Side-chain replacements in a minibinder against a MaoC domain dehydratase

The target is a MaoC domain protein dehydratase from Enterobacterales.

Target sequence: MQDENYSSDYVNMTGTYPIESDIGDTTLPKLYMDDLKVGQVFYSSEYYVSAEEITDFSTRYDPQPFHMDDKLAKESIFRGLAASGWHTVSITMNLLVKCLPLAHGIIGKGVENITWFRPTRPGDVLRIKAKITGIDISPGRPDRAMMSVHIFTIGQDNKIRQELIGKLLIFKGCTESKAM

Starting minibinder sequence: MDDDGFFFSPKEQVIIMIKNEFMLNIEDVKYFMTFSEFKKKLSKYSEDELKIIKDRLIEQGDFQLVIDAIR

Predicted starting complex, target first:
């Protein structure tokens, strides 16, 4: 039992994903360093994974038989069509961009400790949970920090497909940002 | 769906079940760690001991037992 609106509302509490901004004005949320703290959690909306997109991604970026052909995949260790692990990471980025609206965008210094626990399959409904686990202000650059975010990609069965740690650059806002 | 850990031993699969429940629900960031770190912390237990820890966590909500185990 999943509520797509609930996930969207919970994430940035605005419910203003791109669909609503299409009807009018610039309501793009902006998050600066002062808006973020360790322990803060962001939840995405849901993402439905189709067989077609699995084969499309894999044909371009990971052209292995078990990612492109269900019959061949059934004969493989995956025992059925499975998305490339990199496709699951790409979906994770899609969801992160939407639920973590950093003012300067998602600027990653690195991604650490990617682990794939189980395959993503056609029909899966994915969401992410992103938790801020650290913010380290640069000693010589007080206008910015390195933010560590632990990100889980979770299926409809509440089982984690993958985890990774994002190392993201964040910036201080200014008085003008707060006046808006 | 029996997709639990194609690449993981039976013992590791139990550890993944513990981590799944623990990490999705624990709030204190000091317990957040990668799978590799989590596995190292739990490697001292047998598969049977880990199944007991898993059952206590999932059935009884015993997060403290896991916290103690990974200390």
């Amino acid at each position: 039992m999943q509520d797509e609106n609930y996930s969207s509302d919970y994430v940035n509490m605005t419910g203003t994903y791109p669909i609503e901004s299409d009807i009018g004005d610039t309501t793009l949320p902006k998050l600066y360093m002062d808006d973020l703290k360790v322990g803060q959690v962001f939840y995405s909306s849901e993402y439905y994974v189709s067989a077609e997109e699995i084969t499309d991604f894999s044909t371009r970026y990971d052209p292995q038989p078990f990612h492109m052909d269900d019959k061949l995949a059934k004969e493989s260790i995956f025992r059925g069509l499975a998305a490339s692990g990199w496709h699951t990471v790409s979906i994770t980025m899609n969801l992160l961009v939407k639920c973590l609206p950093l003012a300067h965008g998602i600027i990653g210094k690195g991604v650490e400790n990617i682990t794939w626990f189980r395959p993503t399959r056609p029909g899966d409904v994915l969401r992410i949970k992103a938790k801020i686990t650290g913010i380290d202000i640069s000693p010589g650059r007080p206008d910015r920090a390195m933010m560590s975010v632990h990100i889980f990609t979770i299926g409809q069965d509440n089982k984690i497909r993958q985890e990774l740690i994002g190392k993201l650059l964040i910036f201080k806002g200014c008085t003008e940002s707060k006046a808006m | 769906m029996d997709d639990d850990g194609f690449f993981f031993s039976p013992k590791e699969q139990v550890i993944i079940m513990i981590k799944n429940e623990f990490m999705l629900n624990i709030e204190d960031v000091k317990y957040f760690m990668t799978f590799s770190e989590f596995k190292k912390k739990l490697s001292k237990y047998s598969e049977d001991e880990l199944k007991i820890i898993k059952d206590r966590l999932i059935e009884q909500g015993d997060f403290q037992l896991v916290i103690d185990a990974i200390r």

All structures and outcomes below are computed rather than measured, and real binding may differ.

1. Modeling suggests that, with D3E+T34I+E47V, the binder retains its affinity for the target. Binder D3 loses its contact with target P119 and its salt bridge to target R121 on becoming glutamate, while I34 keeps the threonine's contact with target N113 and also reaches target I165. Position 47, in the binder's third helix, makes no lasting contact in either form. The loss and gain may offset each other, and the starting design remains the current lead.

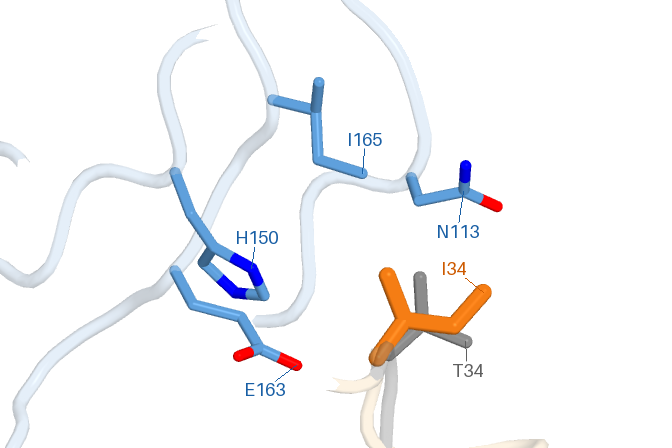
Binder T34I near target N113 and I165, with the old side chain in gray, the new one in orange and target residues in blue. Only one of the repeated predictions is pictured each time, with dashes for its possible hydrogen bonds; the discussion ignores those that don't recur across predictions.

2. The D4W+F6L+F35S variant is predicted to bind far worse than the current lead. In the lead, binder D4 pairs with target R118 and K159, binder F6 lies against target I77, F78 and P119, and binder F35 covers target T115 and F117. The variant cannot be placed reliably. Removing a complementary charge and two aromatic rings is a plausible cause, although their shares cannot be separated.

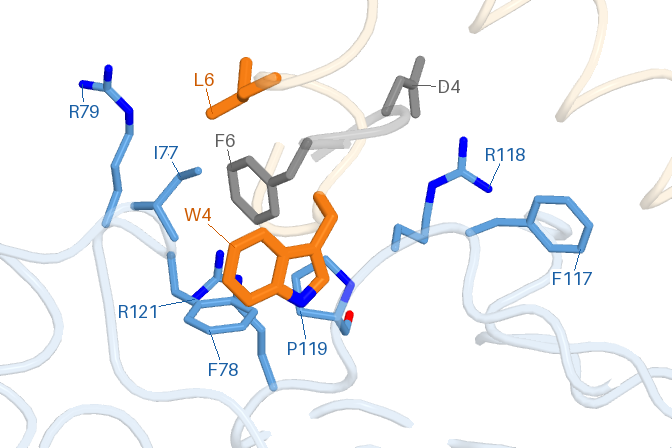
Binder D4W+F6L with target I77, F78, R118, P119 and R121.

3. For M1K, the prediction is greatly reduced binding. A positive side chain replaces the binder's nonpolar N-terminal methionine, and no dependable bound arrangement emerges. Binder M1 has no persistent target contact in the current lead, so the contacts do not explain this result.

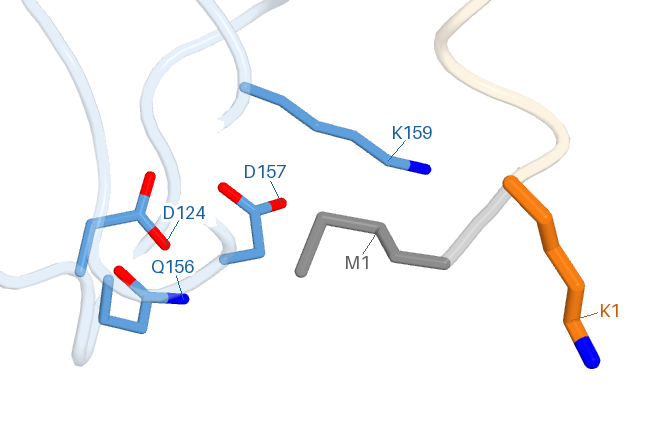
Binder M1K with target D124, Q156, D157 and K159.

4. Modeling suggests that, upon F8W, the binder gains affinity. Binder F8, in the N-terminal loop, rests on target F117. Tryptophan preserves that contact, extends to target T115 and donates a hydrogen bond to the backbone of target F117, which binder K19 now also touches. The indole probably suits this site because it combines a broader ring with an NH group that phenylalanine lacks. F8W is carried forward.

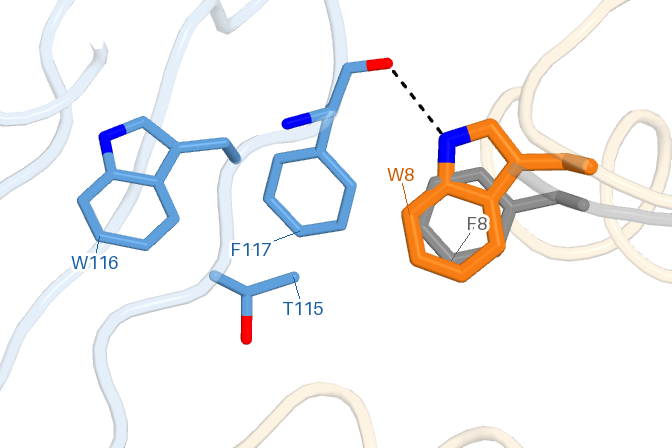
Binder F8W beside target T115, W116 and F117.

5. Compared with the current lead, G5L+M23V+E27D is judged far worse in predicted binding. Binder M23 in the first helix normally contacts target F152, and the backbone of binder E27 hydrogen-bonds to target K131. Valine is shorter than methionine and less favorable in a helix, which could matter here. However, the variant's position on the target is uncertain, and no single replacement can be blamed.

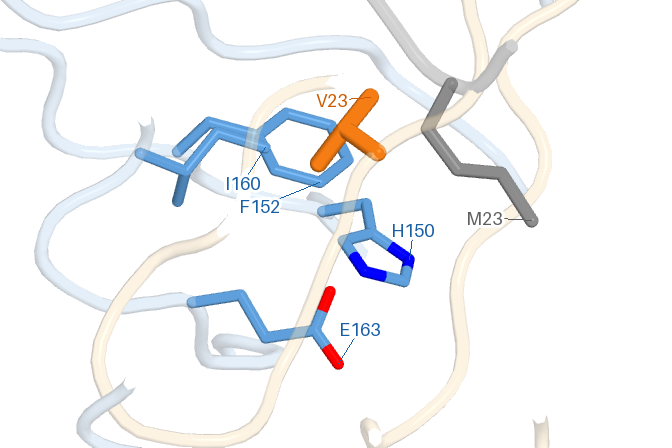
Binder M23V with target H150, F152, I160 and E163.

6. For F32Y, the predicted effect is a large reduction in binding. In the current lead, binder F32 projects from a loop onto the strand residues K131, T133, H150 and F152 of the target. Tyrosine adds only a hydroxyl, yet this W8-containing variant yields no trustworthy complex. The old contacts offer no clear reason.

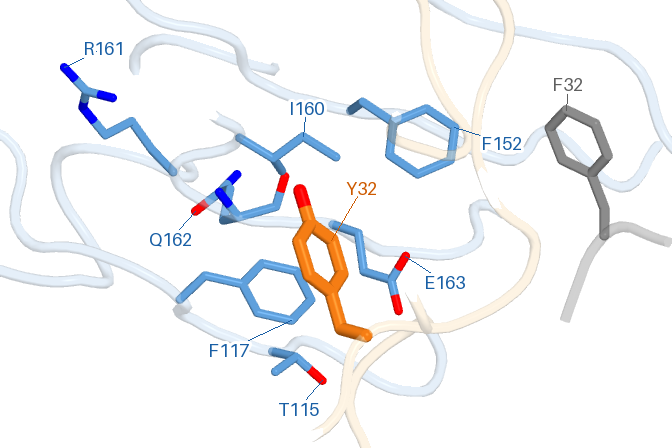
Binder F32Y with target T115, F117, F152 and E163.

7. Modeling suggests that, with F6P+W8F+V29P, the binder loses affinity. Binder P6 keeps contact with target I77 but gives up target F78, and binder F8 lacks the tryptophan's hydrogen bond and its reach to target T115. Binder P29 adds target G39 to the valine's contacts with target V38 and K131. Elsewhere, binder N20 and M23 gain hydrogen bonds, while binder K19 and L24 lose contact with target F117 and F152, respectively. The lost packing may outweigh the gains, and the lead is unchanged.

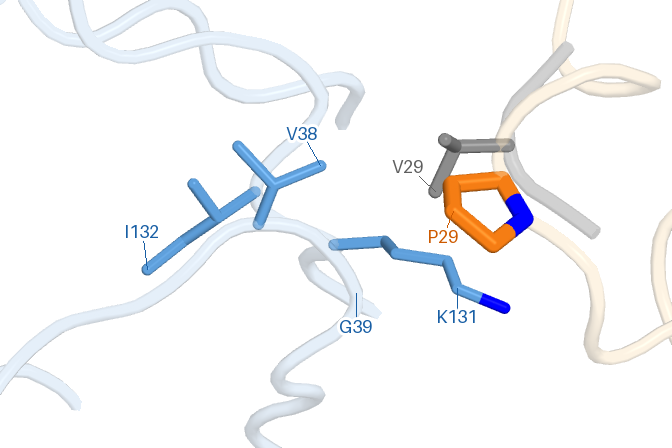
Binder V29P beside target V38, G39 and K131.

8. Set against the current lead, N20K+L24H+E27Y is computed to bind far worse. In the lead, binder N20 hydrogen-bonds to the backbone of target N158 and I160, binder L24 sits against target F152, I154 and I160, and binder E27 engages target K131 through its backbone. The new contacts cannot be assigned with confidence. Lysine may fail to reproduce the short amide's bonding geometry, and histidine may be too polar for the leucine's site.

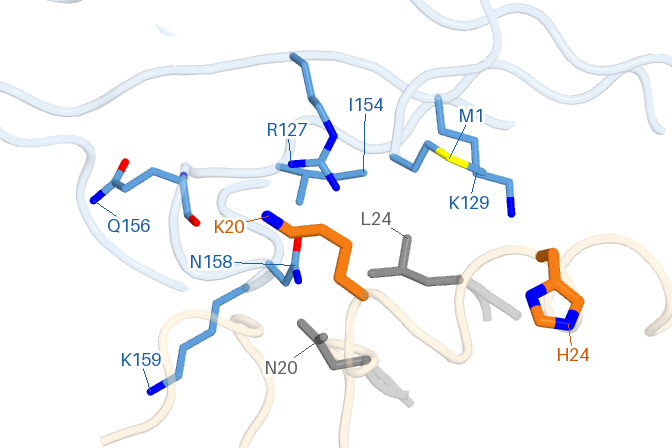
Binder N20K+L24H with target K129, I154, N158 and K159.

9. For W8F+F32Y+T34P, the prediction is enhanced binding. Binder Y32 retains the phenylalanine's packing and adds a hydrogen bond to target K129. Binder P34 touches target I165 as well as N113 and may stiffen the loop before the second helix, while binder F8 falls back to target F117 alone. Among other shifts, binder D4 gains a salt bridge to target K159, and binder L24 loses its contacts with target K129 and F152. Since F32Y alone fares badly in variant 6, its effect appears to depend on binder position 8, position 34 or both. This combination becomes the current lead.

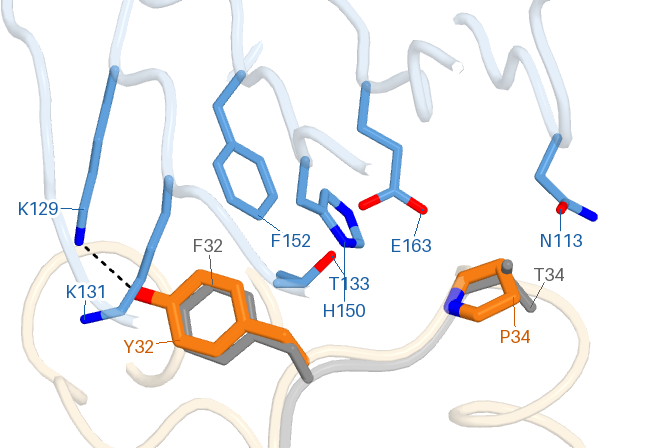
Binder F32Y+T34P with target N113, K129, K131, H150 and F152.

10. Modeling suggests that, upon F6Q, the binder keeps about the same affinity. Glutamine gives up the ring's contacts with target F78 and P119, but stays against target I77, hydrogen-bonds to its backbone and reaches target R79. Binder F7 takes over the contact with target P119. These adjustments may compensate for the missing ring. The current lead keeps F6.

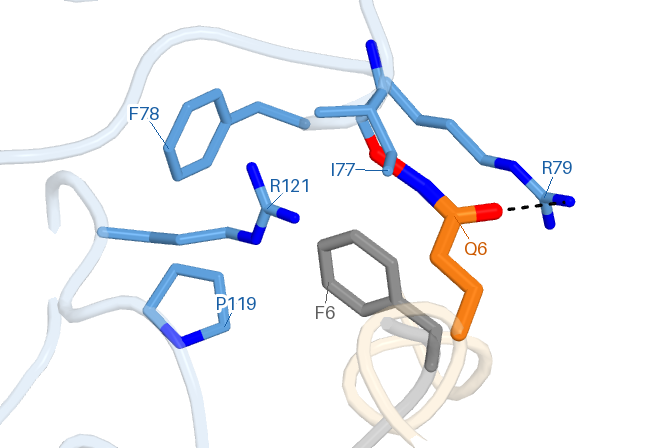
Binder F6Q near target I77, F78, R79 and P119.

11. The M1W+I16D+F35Y variant is expected to bind far worse than the current lead. In the lead, binder M1 touches target R79, and binder I16 and F35 converge on target F117 from separate helices. Aspartate at position 16 would bring a charge against that aromatic ring, a likely penalty. With no reliable complex and simultaneous replacements, this remains an inference.

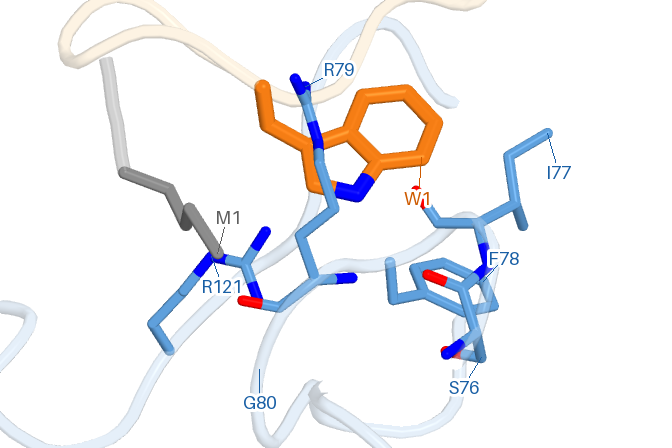
Binder M1W with target I77, F78, R79 and R121.

12. For D4T+F8Q+N20W, the predicted result is much weaker binding. The replacements remove the binder carboxylate that pairs with target R118 and K159, a ring that rests on target F117, and the amide that bonds to target R118 and the backbone of target N158 and I160. No well-defined binding mode remains, and any of these losses could contribute.

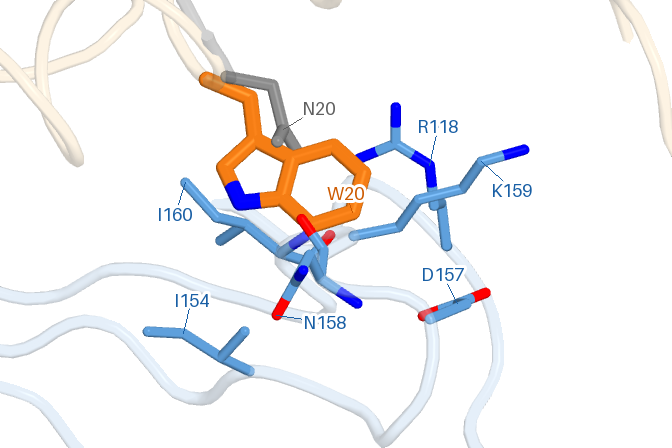
Binder N20W with target R118, N158, K159 and I160.

13. Modeling suggests that, with F7I+Y32N+P34L, the binder loses much of its affinity. In the current lead, binder F7 contacts target I77, binder Y32 spans target K131, T133, H150 and F152, and binder P34 meets target N113 and I165. Asparagine is probably too small to cover the tyrosine's site, and leucine would relax the proline's backbone restraint. The variant's placement is too uncertain to confirm either idea.

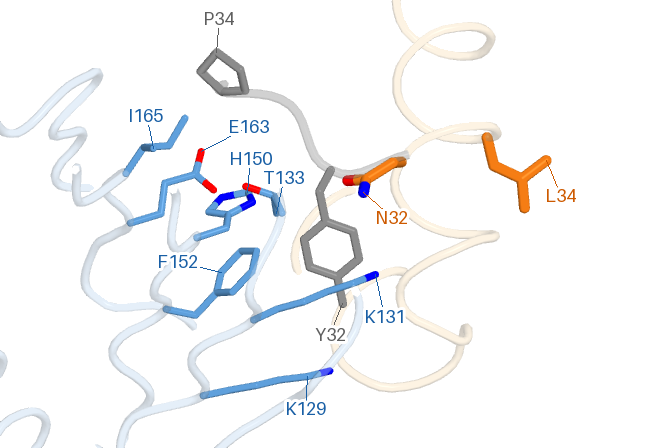
Binder Y32N+P34L with target K129, K131, H150, F152 and I165.

14. Compared with the current lead, F6R is judged about equivalent in predicted binding. Like glutamine, arginine trades target F78 and P119 for contact with target R79 and a hydrogen bond to the backbone of target I77, while binder F7 picks up target P119. Its positive charge lies near target R79 and R121 with no evident net cost. The replacement is not retained.

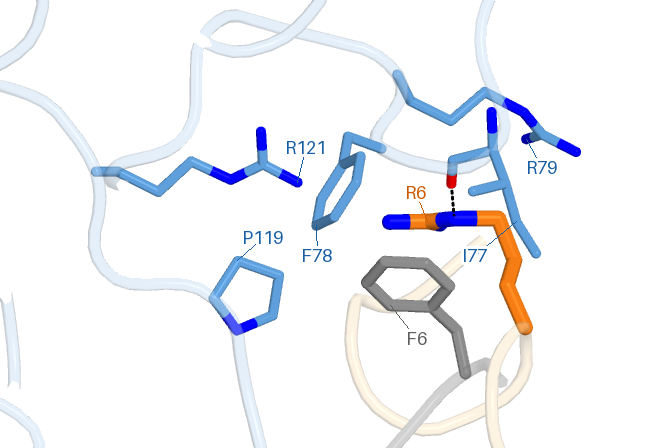
Binder F6R near target I77, R79 and R121.

15. For G5L+E47I+E59K, the prediction is stronger binding. Binder G5 forms a backbone-to-backbone hydrogen bond with target F117, whereas leucine lies against target F117 and R118. Neighboring binder D4 shifts its salt bridging from target R118 and K159 to R121, and also touches target P119. Binder positions 47 and 59, in the third helix, have no stable target contact before or after. The leucine's added nonpolar surface is a plausible explanation, but indirect effects of the helix replacements cannot be excluded. All three pass into the current lead.

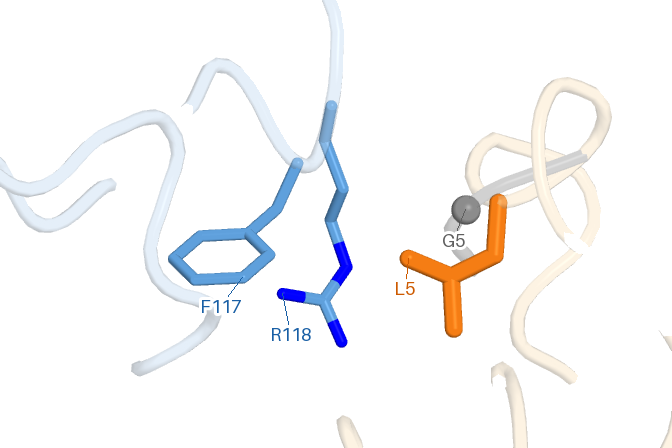
Binder G5L beside target F117 and R118.

16. Modeling suggests that, upon P34F, the binder loses affinity. Binder P34 touches only target N113 in the current lead, while phenylalanine also reaches target I114, T115, E163 and I165. Adjacent binder F35, however, loses contact with target T115. The bulky ring may disturb its neighbor, or the loop may miss the proline's rigidity. Wider contact does not ensure a better design, and P34 stays.

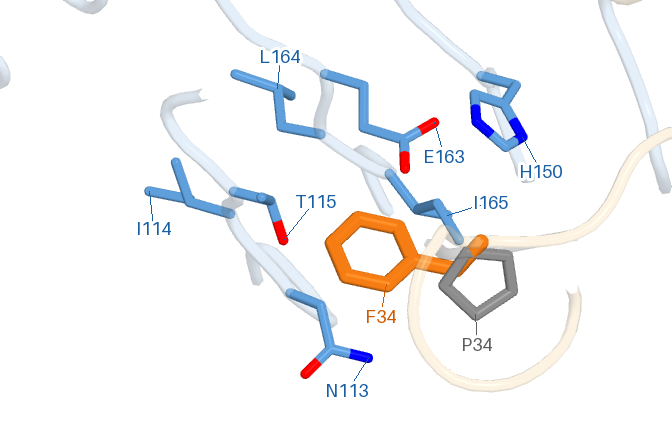
Binder P34F with target N113, I114, T115, E163 and I165.

17. The D2S+F6W+L24F variant is computed to bind worse than the current lead. Binder S2 lacks the aspartate's salt bridge to target R118 and only grazes target K159, although binder D3 takes up both interactions. Binder W6 adds target R79 to the existing contacts. Binder F24 remains against target I154 and N158 but loses target I160 and the backbone hydrogen bond to target K129. A poorer fit at position 24 is one possible cause, and none of the replacements is kept.

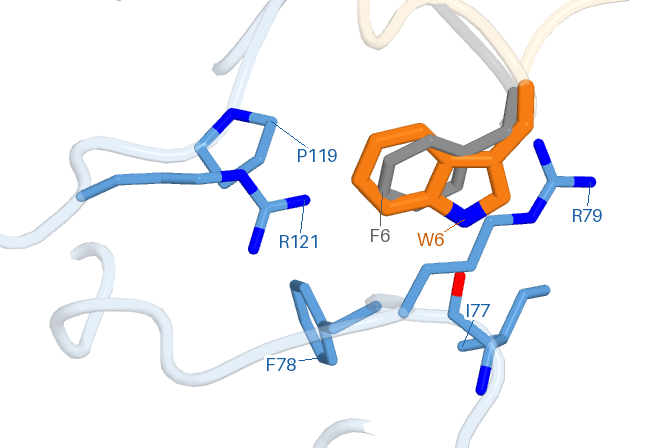
Binder F6W near target I77, F78, R79 and P119.

18. For F6M, the prediction is essentially unchanged binding. Methionine contacts target I77 and R79 in place of the ring's I77, F78 and P119, and binder N20 gains contact with target K159. Together with the glutamine and arginine results, this suggests that a flexible side chain reaching target I77 is sufficient here. The current lead stands.

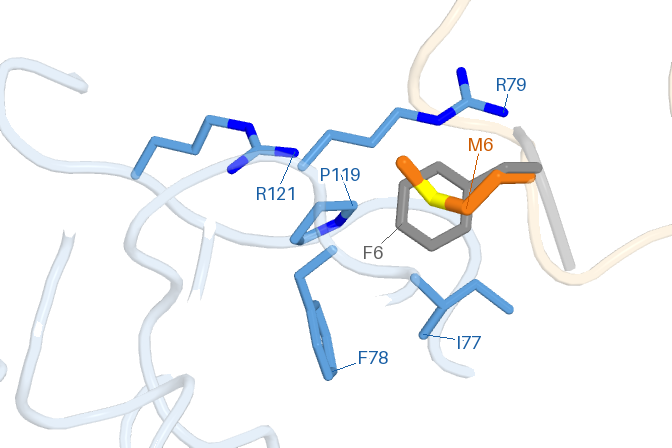
Binder F6M near target I77, F78, R79 and P119.

The best design overall is variant 15, which differs from the start by G5L+F32Y+T34P+E47I+E59K. It is predicted to bind far better than the starting design, and its interface is modeled with confidence.

Final minibinder sequence: MDDDLFFFSPKEQVIIMIKNEFMLNIEDVKYYMPFSEFKKKLSKYSIDELKIIKDRLIKQGDFQLVIDAIR

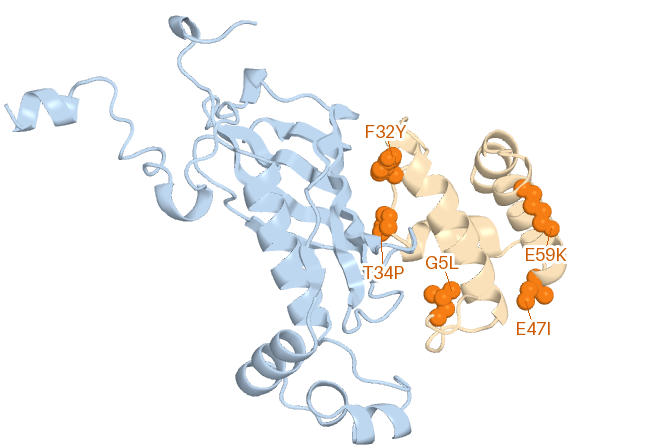
The whole final complex, with the target in pale blue, the binder in pale orange and side chains that differ from the start as orange spheres.

The predictions favor a binder that surrounds target F117 with nonpolar side chains, supplied here by binder L5, F8, I16 and F35. Tryptophan at position 8 helps in the starting background, but fares badly when Y32 is added. Along the target's strands, the favored arrangement has binder M23 on target F152, binder L24 on target I154 and I160, and an aromatic residue at binder position 32, with tyrosine succeeding in the company of F8 and a compact P34. Polar contacts complete the interface: acidic binder D2 and D4 pair with target R118 and R121, binder K19 pairs with target E163, and the amide of binder N20 bonds to the backbone of target N158 and I160.

Binder position 6 is permissive, accepting glutamine, arginine or methionine with little predicted change. The predictions disfavor phenylalanine at binder position 34 and, for unclear reasons, lysine at position 1. They also disfavor combinations that put polar or charged residues at binder positions 8, 16, 24 or 35, remove the ring at position 32 or replace N20, although those variants do not isolate the cost of each replacement.